A minibinder against 2-dehydro-3-deoxy-D-gluconate 5-dehydrogenase

The binder covers a surface of loops, helices and strands on 2-dehydro-3-deoxy-D-gluconate 5-dehydrogenase from Bacillales, where charged residues lie among nonpolar ones. All structures and binding effects here are computed from modelled interfaces, not measured.

Target sequence: MIDYKNLFDLSGKTAIITGASRGLGREMANALAQQGANIVAADLNLNDVEQAAGELKQEHNVEALAVQVDVTNEDEVEKLIESTVERFGKIDIVINNAGICQKIKAEEMSLKDWNKTMEVNVNGVFLVSKLAGVKMMETGGGSIINIASMSSFIANTEAQCAYNTSKAAVAMMTKCLANEWVSHNIRVNAIAPGYMETDMAKPLFAEGGELRHVLDYIPMKRLGKPFELGGLAIYLASEASSYATGSVFVVDGGYTIQ

Starting binder, 84 residues: GFEEIRQEMIDKLDDKLPSELAANLIAFVREEANEDKLDEFAKKLMALYFKVALKVGIEDDYTLDAFKAALDDFVSKVEALKAS

In silico complex, binder last:
């Protein structure tokens, strides 16, 4: 008899989450830690990510390690992987959440800003996936979860061509890595969020905010809350999703169905 | 010295942040960075980050974390300079 309650258990698993100090990354870290995973919280600001790791450890009674990393720097990503293995002996789960969004008209966007978007959103996901994936191959497999976007699939009303291009690349990278790594027992999936209510996003969607009108295009007429991705993160991280690979899971309040 | 630490911060902002946001913050750093009023400077620069980010539609946490890392590094180095 299948024990559906235990399929989502992450006790003893080690999860790396990039962009883990706040927002979606922090909330997905909360979700995995609540299921028993030990967390490697990775982010650019050491003070903030140390605070996040301390809170995860205290709130969920798991082990947590803070690692300062720029995901665009291969040497720093190598140190992230080495520190994880030194502390926990393995990597079971990766959430590639670090990303940027620049809202610049295409004709005004410099190549420098274009490249910065691609370096963080595409190269960063590739570097972390590659280096963690090699380690997963050595320890019997794992699960990689990439944070794409509904913008992987549609053109928004906002001027964000580089962002949308980068997130389409992440969606395709997810499929390619899943196909290549099936033989290594590594699953690779993506979550494609819609407009999410983070502290940085709240004022943009508030009354009078620059993006308030976007709510008219969301069937549910609201932003998604960060916790509304947590169950999907747990599903994709756990044995509950053992038959899911190469898939992009859209969670957007219905934005892309019209 | 202080001028070199300030230039390192400027370089990090230019390297790590979207161009329009970086330009606004760098202008403030060049005009207002003050080793004798470090806490006041840091608070004003943080406030400026959020004001400009709102204006130009920057909503990601990664950019905020890059900015905070540059500011924390600057503050730490200036405090070390003053202690020597």
């Amino acid at each position: 008899m299948i024990d559906y309650k235990n399929l989502f258990d992450l006790s003893g698993k080690t999860a790396i989450i990039t962009g883990a100090s706040r927002g979606l990354g922090r909330e997905m870290a909360n979700a995995l830690a609540q299921q028993g995973a030990n967390i490697v919280a990775a982010d650019l600001n050491l003070n903030d990510v140390e605070q996040a790791a301390g809170e995860l450890k205290q709130e969920h009674n798991v082990e947590a390690l803070a690692v300062q990393v720029d995901v665009t720097n291969e040497d720093e990503v190598e140190k992230l992987i080495e520190s994880t293995v030194e502390r926990f002996g393995k990597i079971d789960i990766v959430i590639n959440n670090a990303g940027i969004c620049q809202k610049i008209k295409a004709e005004e966007m410099s190549l420098k800003d274009w490249n910065k978007t691609m370096e963080v959103n595409v190269n960063g996901v590739f570097l972390v996936s590659k280096l963690a994936g090699v380690k997963m191959m050595e320890t019997g497999g794992g699960s990689i979860i990439n944070i794409a976007s509904m913008s992987s699939f549609i053109a928004n009303t906002e001027a964000q061509c580089a962002y949308n291009t980068s997130k389409a690349a992440v969606a395709m990278m997810t499929k390619c890595l899943a196909n290549e790594w099936v033989s290594h027992n590594i699953r690779v999936n993506a979550i494609a969020p819609g407009y999410m209510e983070t502290d940085m996003a709240k004022p943009l969607f508030a009354e009078g905010g620059e993006l308030r009108h976007v709510l008219d295009y969301i069937p549910m007429k609201r932003l998604g809350k960060p916790f509304e991705l947590g169950g999907l993160a747990i599903y994709l991280a756990s044995e509950a999703s053992s038959y899911a690979t190469g898939s992009v899971f859209v969670v957007d309040g219905g934005y892309t169905i019209q | 010295g202080f001028e070199e630490i300030r230039q390192e911060m400027i370089d990090k902002l230019d390297d790590k942040l979207p161009s329009e946001l970086a330009a606004n913050l760098i202008a403030f750093v060049r005009e207002e960075a003050n080793e004798d009023k470090l806490d006041e400077f840091a608070k004003k620069l943080m406030a400026l980050y959020f004001k400009v980010a709102l204006k130009v539609g920057i909503e990601d946490d990664y950019t905020l974390d890059a900015f905070k890392a540059a500011l924390d590094d600057f503050v730490s180095k200036v405090e070390a300079l003053k202690a020597s």

Each design changes the best binder so far, called the template, and is compared with it.

(1) Y62L and A66L alter the binder's fourth helix. Tyr62 packs against target Leu44, Ala98, Gly99, Ile100 and Val120 and hydrogen-bonds to Asp70, while Ala66 grazes Leu44. With these changes, binding would probably be severely compromised. No reliable complex emerges; loss of the aromatic ring and crowding at 66 are both plausible causes.

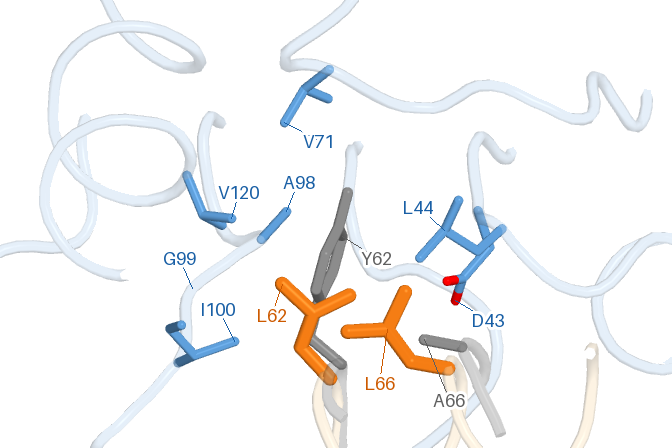
Y62L and A66L near target Leu44, Ile100 and Val120, with old side chains gray, new ones orange and target residues blue. Dashes in these pictures mark polar contacts in a single prediction; only those that persist from model to model count as bonds in the text.

(2) F50L replaces a third-helix ring lying on target Met200, and D61P a fourth-helix aspartate against target Arg22. Per the model, the pair probably lowers affinity. The binder's placement becomes uncertain, perhaps because leucine covers less of the methionine or proline disturbs the backbone.

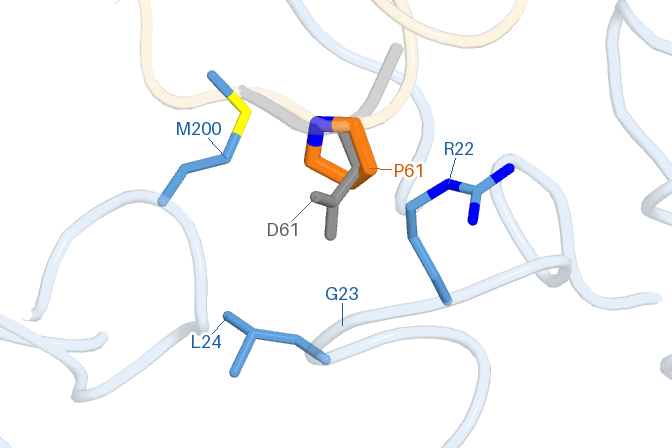
D61P beside target Arg22, Gly23 and Met200.

(3) E59P removes a loop glutamate that forms a salt bridge with target Lys103 and rests on Leu204, while D61E lengthens the acid beside Arg22. Together they make predicted binding weaker. The interface is unresolved, though proline may restrict the loop unfavorably.

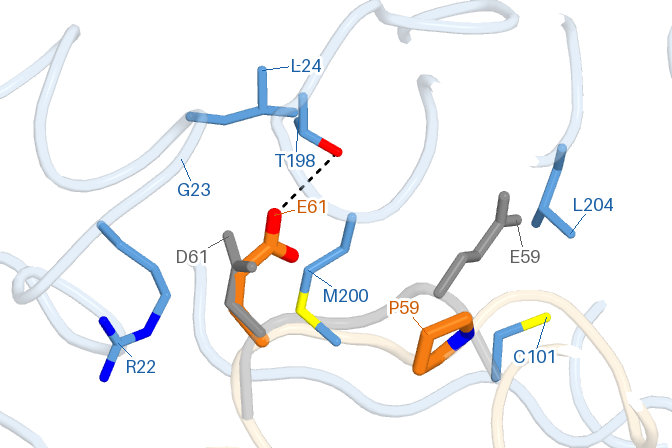
E59P and D61E near target Arg22, Met200 and Leu204.

(4) D15S changes a first-helix residue with a backbone hydrogen bond to target Lys116, and Y49S a third-helix residue that skims Met200. The binder carrying both is predicted to underperform the template. Its position is uncertain, and the old contacts do not explain the loss.

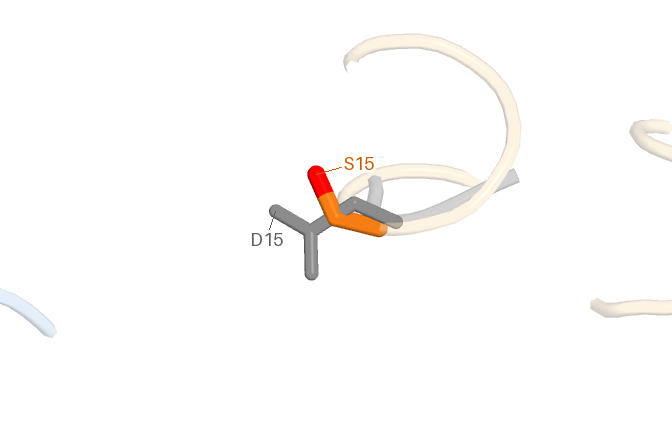
D15S, with no target residue close enough to be drawn.

(5) E59K reverses the loop charge paired with target Lys103. In the calculations, it appears to compromise binding. No trustworthy arrangement is found, and repulsion between the lysines is a likely cause.

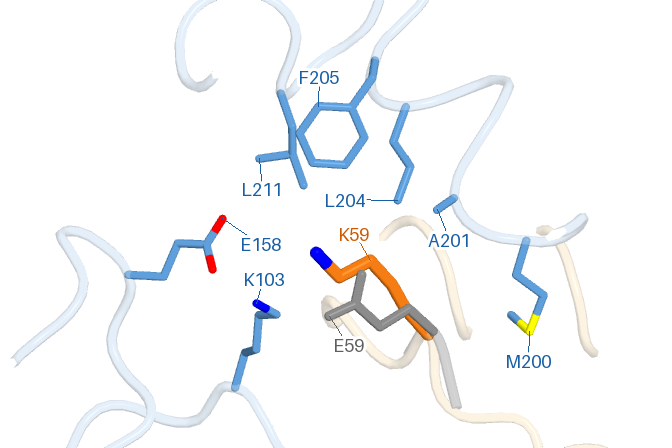
E59K near target Lys103, Glu158 and Leu204.

(6) D61E alone extends the side chain resting on target Arg22. With this change, binding would probably be about the same. Glu61 keeps that contact, reaches target Met200 and hydrogen-bonds to the Gly23 backbone, without evident benefit. This points to proline as the liability in design 3.

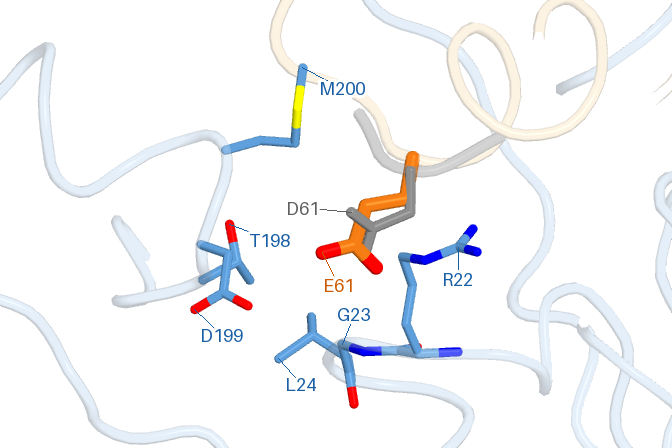
D61E beside target Arg22, Gly23 and Met200.

(7) L17E changes a loop residue just reaching target Lys116, and T63G a fourth-helix residue just reaching Ile100. Per the model, they probably lower affinity sharply. No dependable complex forms. Such slight contacts suggest damage to the binder's own fold, since glycine destabilizes helices and Leu17 may pack internally.

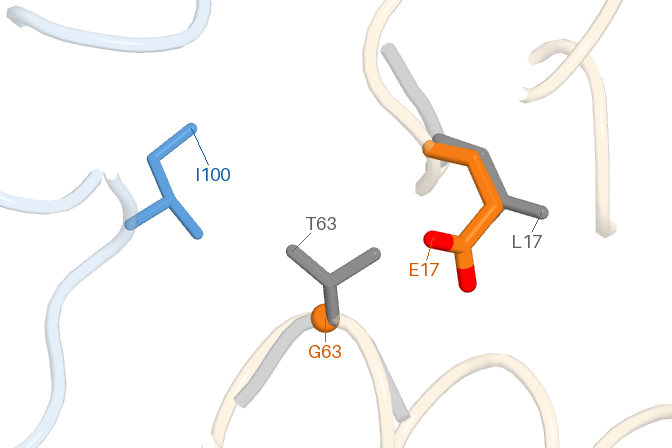
L17E and T63G, with target Ile100.

(8) E59T puts a short, neutral side chain in place of the glutamate on target Lys103 and Leu204. It makes predicted binding stronger and enters the template. Thr59 only brushes target Cys101, Lys103, Met200 and Leu204, but binder Gly57 gains a backbone-to-backbone hydrogen bond with Lys103. The salt bridge is thus dispensable, and threonine may let the loop settle better.

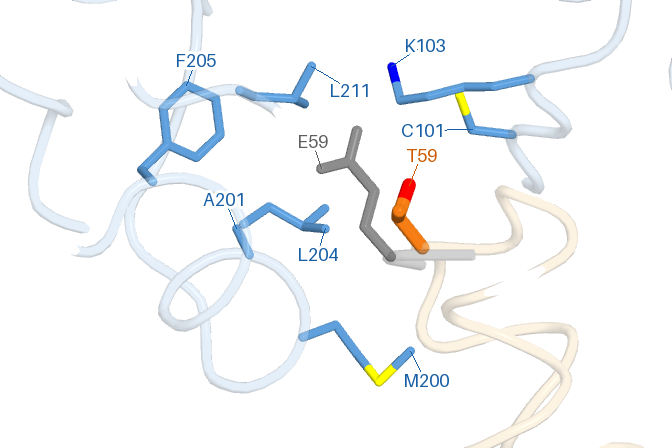
E59T among target Cys101, Lys103, Met200 and Leu204.

(9) T59V removes the hydroxyl from that lightly touching residue, and A66V enlarges the alanine near target Leu44. This binder is predicted to fall far short of the template. It cannot be placed reliably; either the hydroxyl matters or branched valine fits poorly in the helix at 66.

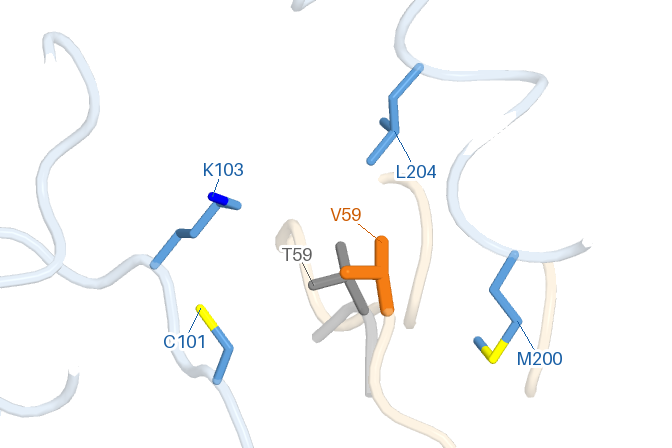
T59V near target Cys101, Lys103 and Leu204.

(10) D61Q neutralizes the acid against target Arg22, and T63W adds a large ring where threonine grazes Ile100. In the calculations, these changes appear to compromise binding severely. With no credible complex, lost charge attraction and steric crowding both remain possible.

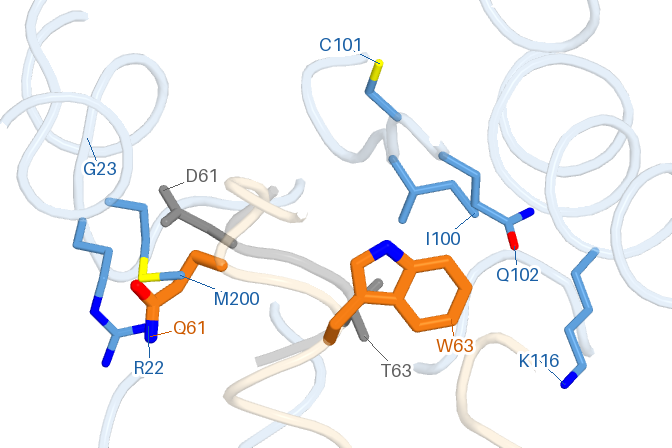
D61Q and T63W near target Arg22, Ile100 and Gln102.

(11) A66G removes the methyl group that skims target Leu44. Binding would probably be essentially untouched, so the template keeps alanine. Gly66 still grazes Leu44, suggesting that the methyl adds little. Binder Gly57 loses its bond to target Lys103, so that bond may not fully explain design 8.

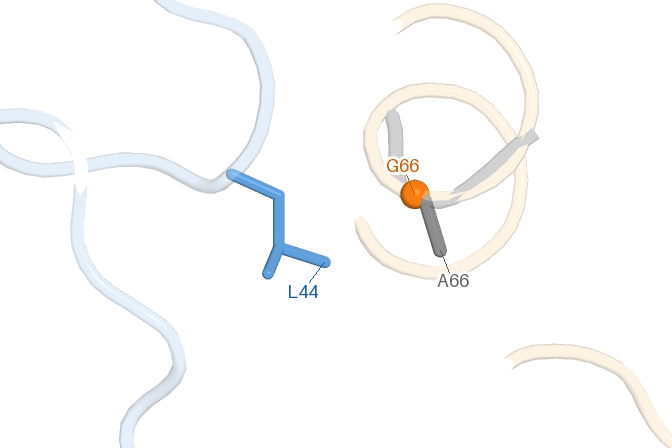
A66G beside target Leu44.

(12) D65W replaces a fourth-helix aspartate that forms a salt bridge with target Arg22 but lies close to the like charges of Asp43 and Asp48. Per the model, it probably lowers affinity greatly. The interface is left undefined; tryptophan is likely too bulky for this polar site.

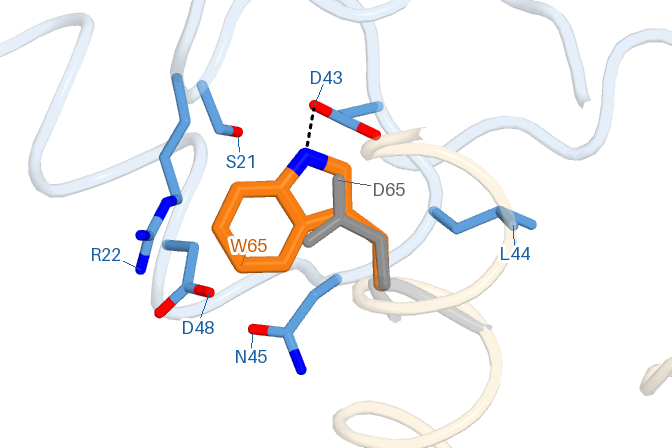
D65W among target Arg22, Asp43 and Asp48.

(13) Y62I exchanges the ring packed on target Leu44, Ala98, Ile100 and Val120 for a branched aliphatic group. It makes predicted binding much weaker. No convincing complex results. As may be true of leucine in design 1, isoleucine seems unable to fill the space a flat ring occupies.

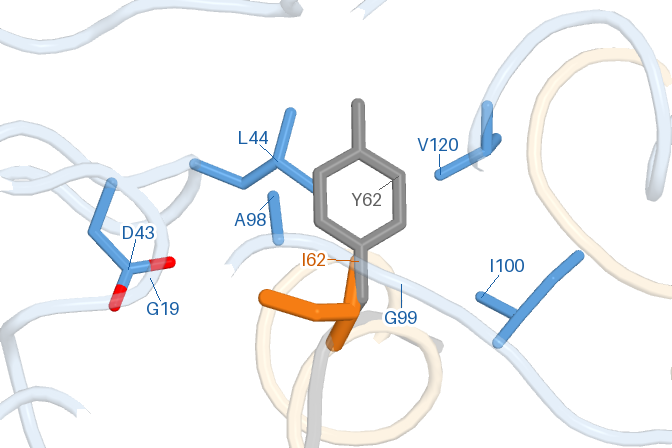
Y62I among target Leu44, Ala98, Ile100 and Val120.

(14) I58V shortens a loop residue on target Gln102, and A69E adds an acid where the fourth helix meets Asn45. The binder carrying both is predicted to outperform the template and replaces it. Val58 retains its contact. Glu69 packs on target Leu44 and Asn45 and hydrogen-bonds to Asn45, Gln68 and the Leu46 backbone. These bonds plausibly contribute, although neither change is tested alone.

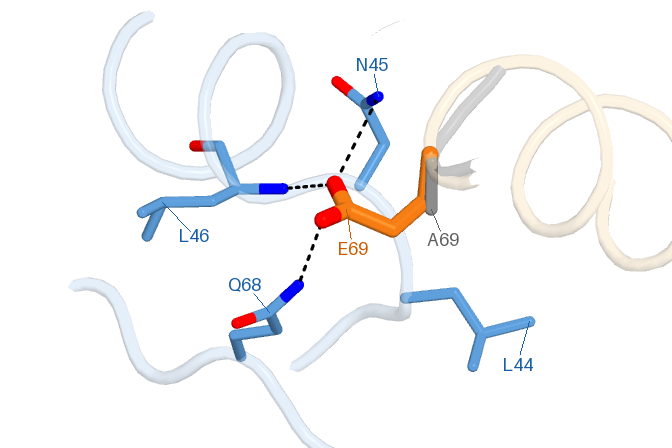
A69E beside target Leu44, Asn45, Leu46 and Gln68.

(15) A53L enlarges a third-helix residue grazing target Met200. D60H replaces a loop aspartate that lies on target Gly99 and Ile100 and hydrogen-bonds to the Cys101 backbone. In the calculations, the pair appears to compromise binding heavily. Placement is unreliable; histidine may break the backbone bond, or leucine may crowd its neighbors.

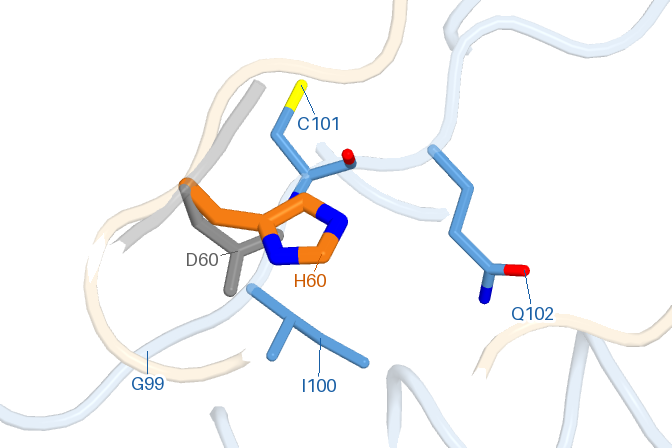
D60H beside target Gly99, Ile100 and Cys101.

(16) Y62W enlarges the ring that sits on target Leu44, Ala98, Ile100 and Val120, here also hydrogen-bonded to the Val71 backbone. D65S removes the charge between target Arg22, Asp43 and Asp48. With both, binding would probably be improved, and they join the template. Trp62 loses the hydrogen bond but extends its packing to target Gly19, Asp43 and Val71, while Ser65 hydrogen-bonds to Arg22 and Asp43. Binder Leu64 now packs on target Arg22, and binder Lys68 on Asn45 and Asp48, although Val58 leaves target Gln102. Fuller packing and relief of acid repulsion may both help; their shares cannot be separated.

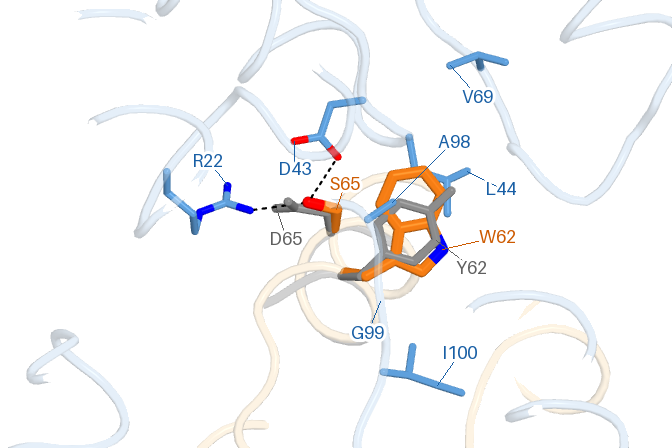
Y62W and D65S among target Arg22, Asp43, Leu44 and Ile100.

(17) K16N removes a first-helix salt bridge to target Asp70, and A66Q lengthens the residue skimming Leu44. Per the model, they probably lower affinity, and neither is kept. Asn16 merely brushes target Lys116, while Gln66 packs on Leu44 and binder Thr59 on target Leu204. The added packing may fail to repay the lost charge pair, or glutamine may itself be a poor fit.

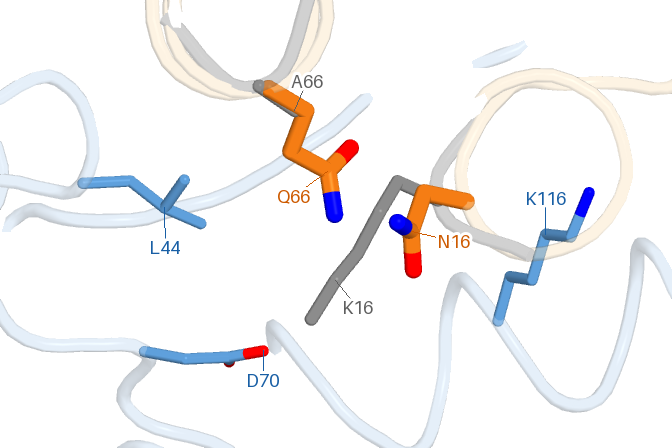
K16N and A66Q near target Leu44, Asp70 and Lys116.

The best binder overall is design 16, carrying I58V, E59T, Y62W, D65S and A69E. Its interface is modelled with confidence, and it is predicted to bind far better than the starting binder.

Final sequence: GFEEIRQEMIDKLDDKLPSELAANLIAFVREEANEDKLDEFAKKLMALYFKVALKVGVTDDWTLSAFKEALDDFVSKVEALKAS

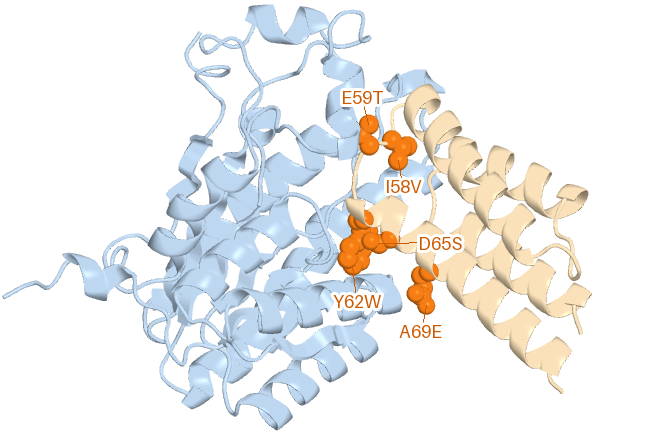
The final complex, with the target pale blue, the binder pale orange and side chains that differ from the start as orange spheres.

The predictions favor an interface carried by the binder's fourth helix and the loop before it. They favor a large aromatic at 62 against target Leu44, Ala98, Ile100 and Val120, a small neutral hydrogen-bonding residue at 65 between target Arg22 and Asp43, and glutamate at 69 reaching target Asn45 and Gln68, though tryptophan, serine and glutamate each arrive with a partner change. Threonine suits 59, and either acid suits 61. The best design also retains Asp60 on the target's Cys101 backbone, Phe50 on Met200, and salt bridges from binder Asp14, Lys16 and Lys68 to target Lys112, Asp70 and Asp48, respectively.

The predictions disfavor an aliphatic replacement at 62, tryptophan at 65 and lysine at 59. Less certainly, because the evidence comes from paired changes, they discourage proline at 59 or 61, glycine or tryptophan at 63, histidine at 60, and anything larger than alanine at 66.